# Reading a binding surface on an OB domain, one substitution at a time

The surface in question is a mostly greasy strip on an OB domain-containing protein from Asteraceae, the daisy family. Strands supply branched aliphatic side chains, a proline and a tryptophan. A flexible stretch near the start of the chain adds small residues, leucines and a lysine, and its backbone offers hydrogen-bonding groups. A small two-helix binder lies across all of this.

Both the structures and the outcomes here are computed: a prediction model's confidence in each variant's interface stands in for binding, and nothing has been measured.

Target sequence: MDYSLAALKLLCVQLKAARATNDSSQSSISLGPILFQRAWLQGVVISLPSTNGGTGRFLVDDGTGVVELSLSRDFLNRDWKLGAYVMVVGGCSIRQDDLPLIKVHKIVDLSGFPHREAM

Starting binder sequence: NDYDEEIIIIILEQERTGVEEFGIPPSANLMDQLKEYVKKTKNPKVKKAYAELEKAVKEYEKEQNQ

In the starting design, helix 1 of the binder lays I7, I8 and I11 over the target's L31, P33, I34 and L8. Further along, the side chains of Q14 and E15 hydrogen-bond to the backbone of the target's K9, and F22 covers W40 and Q42. In helix 2, L30 sits on A6 and L8, L34 meets I34, and Y37 meets P33. Q33 rests against I34 and L35 and hydrogen-bonds to the backbone of L35.

Each candidate below changes the best design so far.

## I8V

Can you tell me whether I8V improves or worsens binding to the target? Binder residue I8, in helix 1, lies against the target's P33 and I34.

The prediction is that it improves it, and V8 joins the best design so far. The valine keeps P33 but gives up I34. Nearby, binder I7 gains contact with G32, and N29 reaches A6. A slightly smaller side chain may let its neighbors settle closer, though that is an inference.

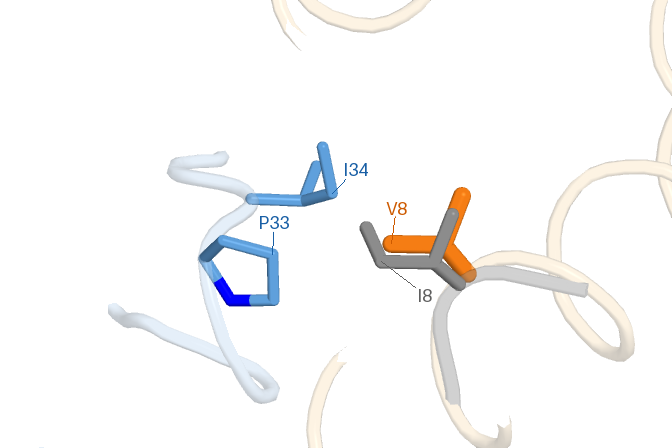
Close-up of I8V near target residues P33 and I34, with the old side chain in gray, the new one in orange and the target's residues in blue. Here and below, any dashes link polar atoms that lie close in one sampled model; only those that persist from model to model count as bonds in the text.

## I10Q

Relative to the best design so far, is the I10Q variant a tighter or a looser binder of the target? I10 is on helix 1, where its oily side chain only grazes the target's Q14.

Tighter, by prediction, so Q10 is carried forward. The new glutamine hydrogen-bonds to the target's Q14, while binder N29 loses its contact with A6. A polar side chain probably suits a polar neighbor better than isoleucine does.

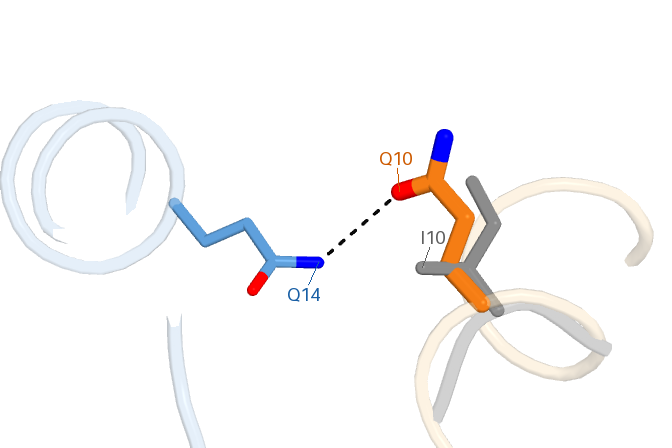
Close-up of I10Q beside the target's Q14.

## F22V

Is F22V something I'd regret ordering, binding-wise? F22 sits near the end of helix 1, its ring spread over the target's W40 and Q42.

Probably; binding is predicted to get worse, and F22 stays. V22 still meets W40 but no longer Q42. The likely reason is size: valine is too small to cover what the phenylalanine covers.

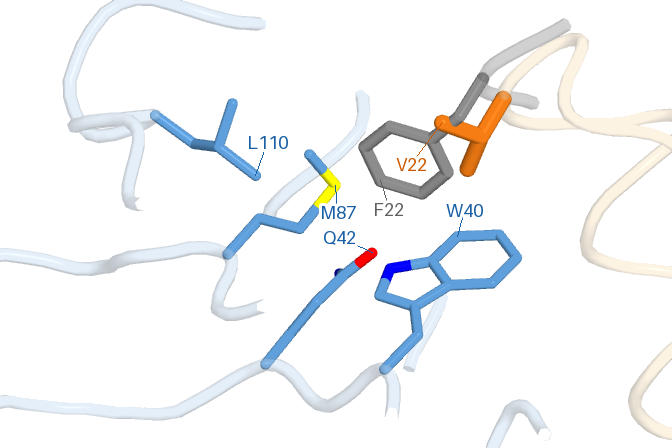
Close-up of F22V with target residues W40, Q42, M87 and L110.

## Q14W and E21Y

Would Q14W together with E21Y likely compromise the hold of the binder on the target? Both positions are on helix 1. The binder's Q14 hydrogen-bonds to the backbone of K9 and to the target's own Q14. E21 has no steady contact with the target.

Yes, the pair likely compromises it, and the best design so far is unchanged. W14 lies over K9, L10 and L11, but both hydrogen bonds are gone; Y21 finds no lasting partner. Losing that polar pairing may outweigh the tryptophan's added surface, although the two substitutions were not separated.

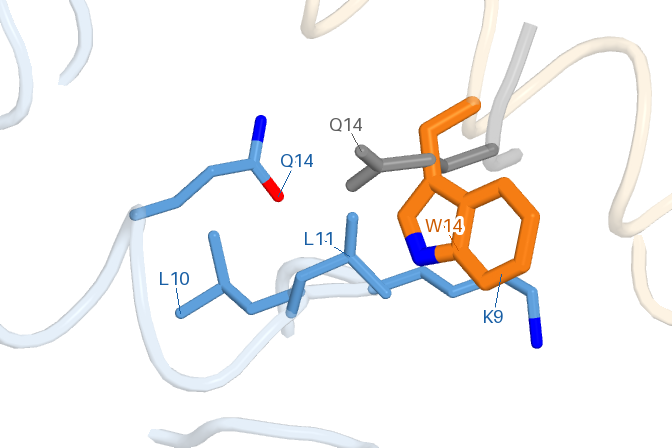
Close-up of Q14W with target residues K9, L10, L11 and Q14.

## T17M

After T17M, does the binder bind the target more or less avidly? T17 is on helix 1 and, in the best design so far, has no steady contact with the target.

Apparently neither; predicted binding looks unchanged, and the threonine is kept. M17 has no steady contact either. A longer, oilier side chain that finds nothing to rest on would be expected to change little.

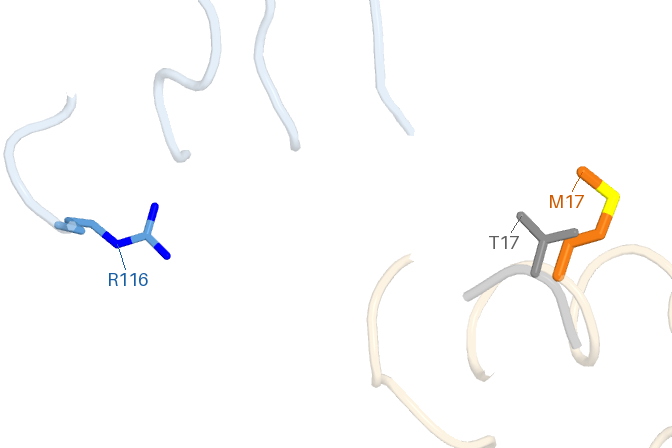
Close-up of T17M near the target's R116.

## F22M

Is binding better after F22M, or not? This returns to the aromatic residue over W40 and Q42, now offering a long, flexible side chain in place of the ring.

Not better; it is predicted to be about the same, so F22 remains. M22 keeps Q42 and loses W40. Methionine's length may partly make up for the missing ring, but the contacts alone don't explain why this swap is tolerated.

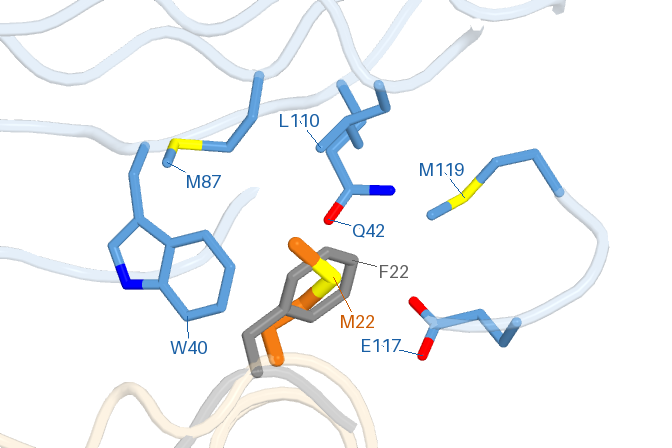
Close-up of F22M with target residues W40, Q42, M87, L110, E117 and M119.

## E15I and S27F

Can you tell me whether E15I combined with S27F improves or worsens binding to the target? E15, on helix 1, uses its side chain to hydrogen-bond to the backbone of K9. S27, in the loop between the helices, only brushes A6 and A7.

The pair worsens it, and by a large margin in the prediction; neither substitution is kept. The model can't place I15 or F27 reliably, so their contacts say little. Isoleucine has no polar group in its side chain to replace the bond to K9's backbone, which may contribute, but the phenylalanine could be equally to blame.

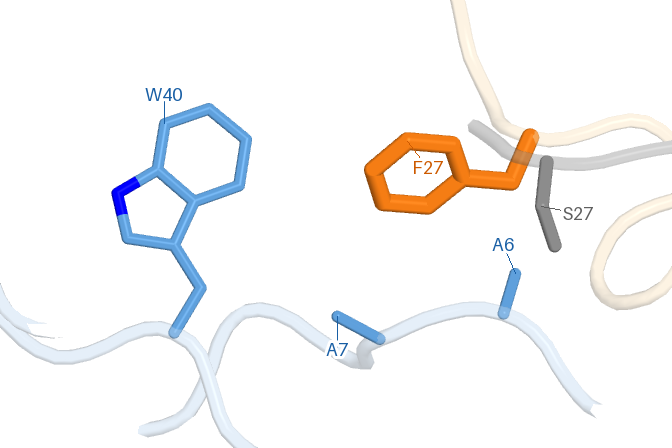
Close-up of S27F with target residues A6, A7 and W40.

## E15Q

Relative to the best design so far, is the E15Q variant a tighter or a looser binder of the target? The same glutamate, bonded to the backbone of K9, now becomes a glutamine: similar in size, still polar, but uncharged.

Tighter, the model predicts, and Q15 enters the best design so far. It keeps the hydrogen bond to K9's backbone and also rests against K9. Around it, binder Q14 trades its earlier hydrogen bonds for one to K9 itself and touches L11, while T17 now hydrogen-bonds to K9. The gain probably comes from this rearranged polar cluster, since simple charge attraction to lysine would have favored the glutamate.

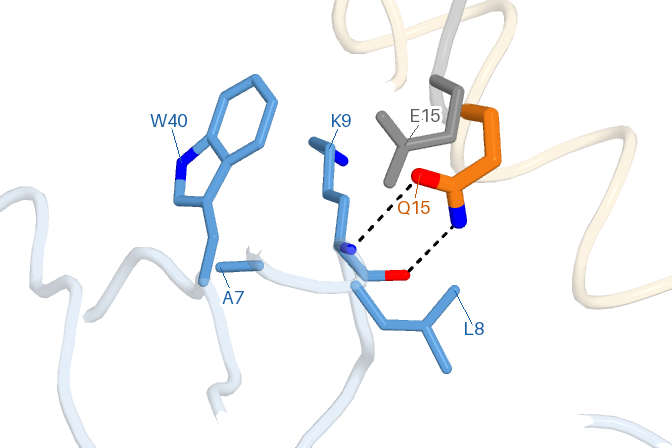
Close-up of E15Q with target residues A7, L8, K9 and W40.

## T17S

Is T17S something I'd regret ordering, binding-wise? T17 now has a partner, a hydrogen bond to the target's K9, and serine keeps the hydroxyl while dropping a methyl group.

Not really; binding is predicted to be unchanged, and T17 stays. S17 comes only into light contact with K9 and the hydrogen bond is not retained. That suggests this bond contributes little by itself.

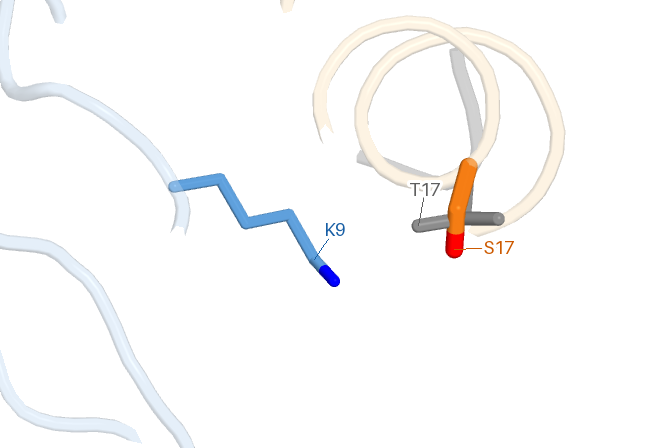
Close-up of T17S beside the target's K9.

## L30F

Would L30F likely compromise the hold of the binder on the target? L30 is at the start of helix 2, where it rests on the target's L8.

Unlikely; the hold probably stays the same, and L30 is kept. F30 spreads across A6, A7, L8 and F36, and binder Q15 also gains L8. The broader ring clearly fits here, yet the extra contact brings no predicted gain, and the contacts don't show why.

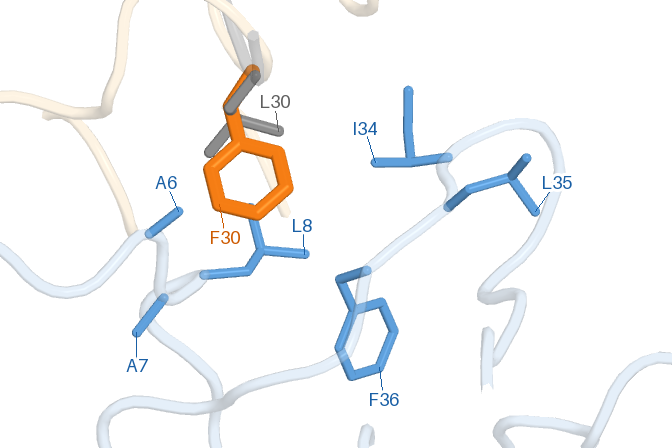
Close-up of L30F with target residues A6, A7, L8, I34, L35 and F36.

## G18E and I24Y

After G18E and I24Y together, does the binder bind the target more or less avidly? G18, on helix 1, lightly touches K9 and W40. I24, in the loop, lies against W40 and M87.

Far less avidly, it seems from the prediction, and both original residues stay. E18 does form a salt bridge with K9, and Y24 keeps W40 but loses M87. Meanwhile binder Q14 loses its bond to K9 and its contact with L11, and Q15 loses its bond to K9's backbone. The new charge may be disturbing the polar cluster around the lysine, though the tyrosine's share is unknown.

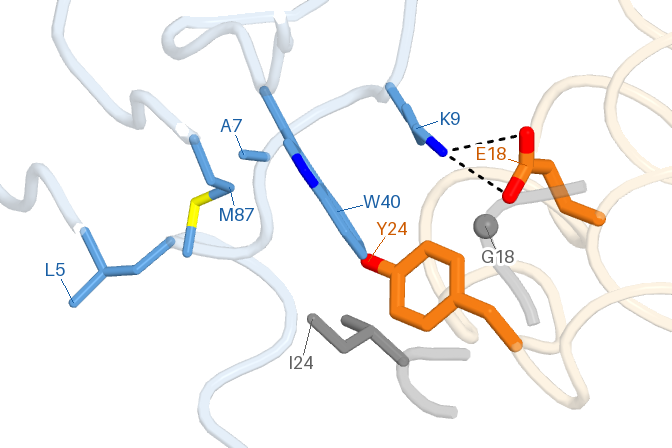
Close-up of G18E and I24Y with target residues L5, A7, K9, W40 and M87.

## Q33I

Is binding better after Q33I, or not? Q33, on helix 2, rests against I34 and L35 while its side chain hydrogen-bonds to the backbone of L35.

Not better; it is predicted to be unchanged, so the glutamine remains. I33 gives up all of those contacts and lies against the target's M1 instead, while V8 picks up I34. Oily contact with M1 may offset the lost hydrogen bond.

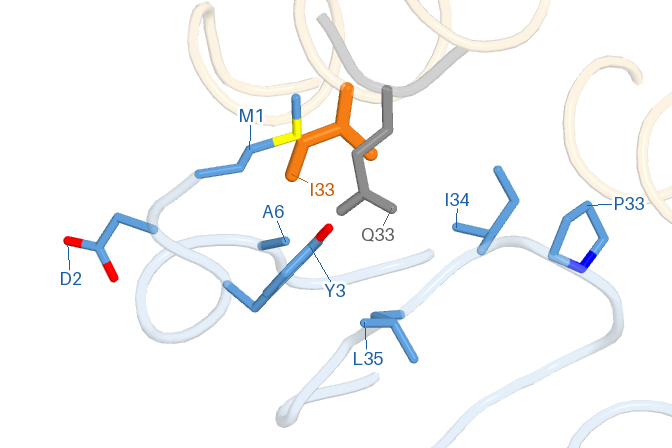
Close-up of Q33I with target residues M1, D2, Y3, A6, P33, I34 and L35.

## Q15M and L30W

Can you tell me whether Q15M combined with L30W improves or worsens binding to the target? Q15 hydrogen-bonds to the backbone of K9 and rests against that residue; L30 sits on L8.

The pair worsens it, again by a large margin in the prediction, and is set aside. W30 gains a hydrogen bond to the backbone of A6 and covers A6, L8, I34 and F36. M15, however, only skims L8, and binder I11 loses L31. Methionine's side chain can't replace the glutamine's hydrogen bond, a plausible cause, but the bulky tryptophan may also be at fault.

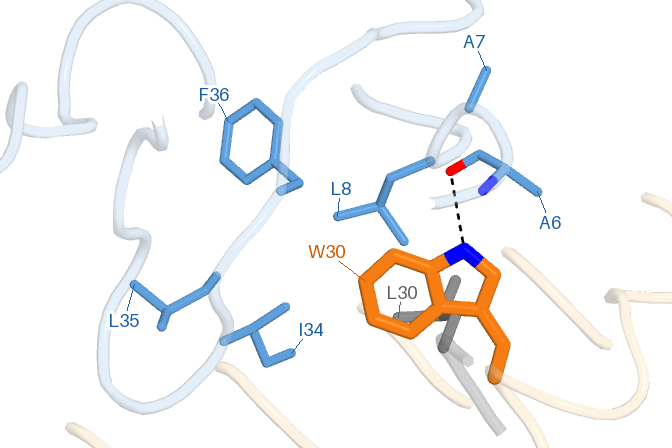
Close-up of L30W with target residues A6, A7, L8, I34, L35 and F36.

## F22L

Relative to the best design so far, is the F22L variant a tighter or a looser binder of the target? By this stage F22 reaches K9, W40, Q42 and L110.

Looser, according to the prediction, and F22 stays. L22 holds on to W40 alone. As with valine, a shorter side chain without a ring probably leaves too much of this patch uncovered.

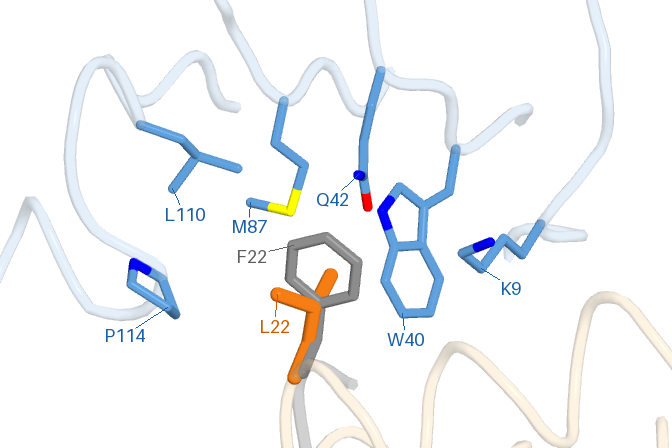
Close-up of F22L with target residues K9, W40, Q42, M87, L110 and P114.

## F22W and L30Y

Is F22W together with L30Y something I'd regret ordering, binding-wise? F22 covers K9, W40, Q42 and L110, and L30 rests on L8. Both receive larger aromatic side chains.

No, the pair is predicted to improve binding, and both become part of the best design so far. W22 covers W40, Q42, L110 and R116. Y30 lies over A6, A7, L8 and F36 and hydrogen-bonds to the backbone of A6, while Q15 also gains L8. Broad aromatic faces seem to suit both patches, but the gain can't be assigned to either substitution alone.

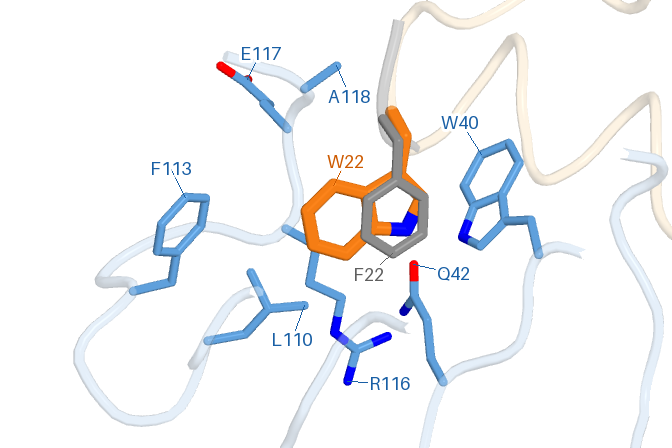
Close-up of F22W with target residues W40, Q42, L110, F113, R116, E117 and A118.

## I11L

Would I11L likely compromise the hold of the binder on the target? I11 is in the middle of helix 1's greasy face, touching L8, L31 and I34.

Yes, likely compromising it, so I11 is retained. L11 touches the same target residues, so the contact list doesn't explain the predicted loss. The two side chains are equal in size but branch differently, which hints that shape matters here.

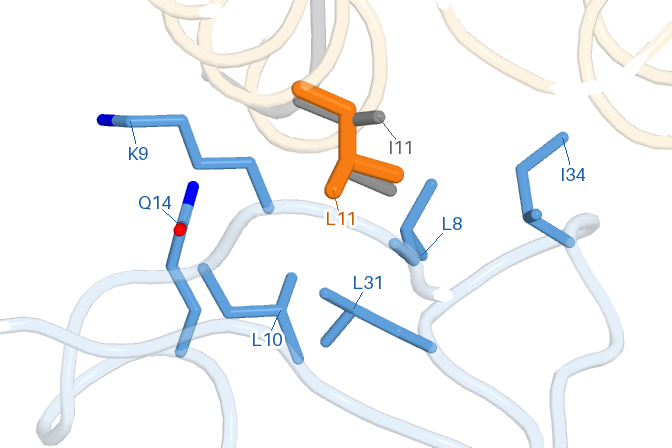
Close-up of I11L with target residues L8, K9, L10, Q14, L31 and I34.

## I11N and Q14F

After I11N and Q14F together, does the binder bind the target more or less avidly? I11 sits among L8, L31 and I34; Q14 hydrogen-bonds to K9 and touches L11. The pair puts a polar residue in the greasy spot and a greasy one in the polar spot.

Far less avidly, it seems from the prediction, and neither is kept. The model gives no reliable placement for either new side chain. A polar asparagine among aliphatic residues is a likely problem, but the phenylalanine's part can't be separated from it.

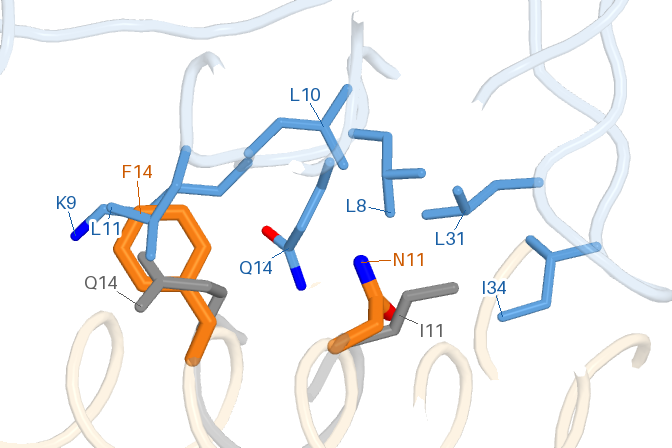
Close-up of I11N and Q14F with target residues L8, K9, L10, L11, Q14, L31 and I34.

## Q33L

Is binding better after Q33L, or not? Q33 still rests against I34 and L35 and hydrogen-bonds to the backbone of L35.

Not. It's far worse in the prediction, and Q33 stays. L33 finds no steady contact. V8 gains I34, but Q14 and T17 lose their bonds to K9, and Q14 returns to the backbone of K9 and the target's Q14. The lost bond to L35 can't be the whole story, since Q33I lost it too, in an earlier background, without a predicted penalty. Unlike that isoleucine, the leucine finds no replacement contact, which may be the difference.

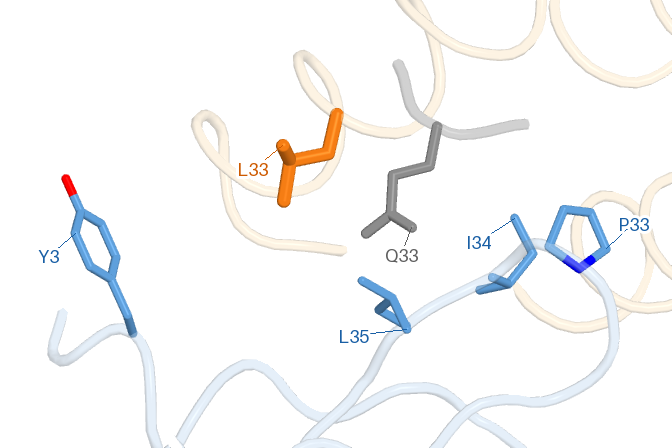
Close-up of Q33L with target residues Y3, P33, I34 and L35.

## The overall best

The best design overall is the one that took on F22W and L30Y, which also carries I8V, I10Q and E15Q. It is predicted to bind far better than the starting design.

Final binder sequence: NDYDEEIVIQILEQQRTGVEEWGIPPSANYMDQLKEYVKKTKNPKVKKAYAELEKAVKEYEKEQNQ

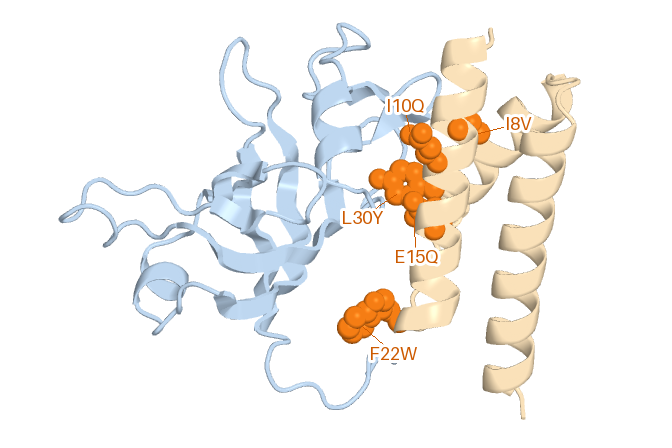
The whole final complex, with the target in pale blue, the binder in pale orange and the side chains that differ from the start shown as orange spheres.

## What this target wants from a binder

The predictions favor a greasy stripe along helix 1 where it crosses L8, L31, P33 and I34. Isoleucine is the best choice tried at position 11: leucine is predicted to be worse despite touching the same residues, and a pair containing asparagine fares far worse. At position 8, the slightly smaller valine is preferred to isoleucine.

Around K9 and the target's Q14, they favor uncharged polar side chains. Glutamine works at position 10 and improves on glutamate at position 15. Pairs that put oily residues at 14 or 15 all lose ground, though their partners may share the blame. Position 17 is forgiving. A new salt bridge to K9 is no guarantee of success, as the pair with G18E shows.

Over W40, Q42 and L110, position 22 needs reach. Valine and leucine fall short, methionine holds level, and tryptophan appears in a winning pair. Near A6, L8 and F36, position 30 accepts an aromatic ring: phenylalanine is neutral, and tyrosine, which adds a hydrogen bond to A6's backbone, belongs to that same winning pair. Tryptophan there appears only in a losing pair, so it remains uncertain.

At position 33, glutamine is the safe choice beside I34 and L35. Isoleucine is tolerated in one background, but leucine is costly in another. Overall, the predictions favor matching each patch with the right kind of side chain, and they caution against counting added contact as a gain in itself.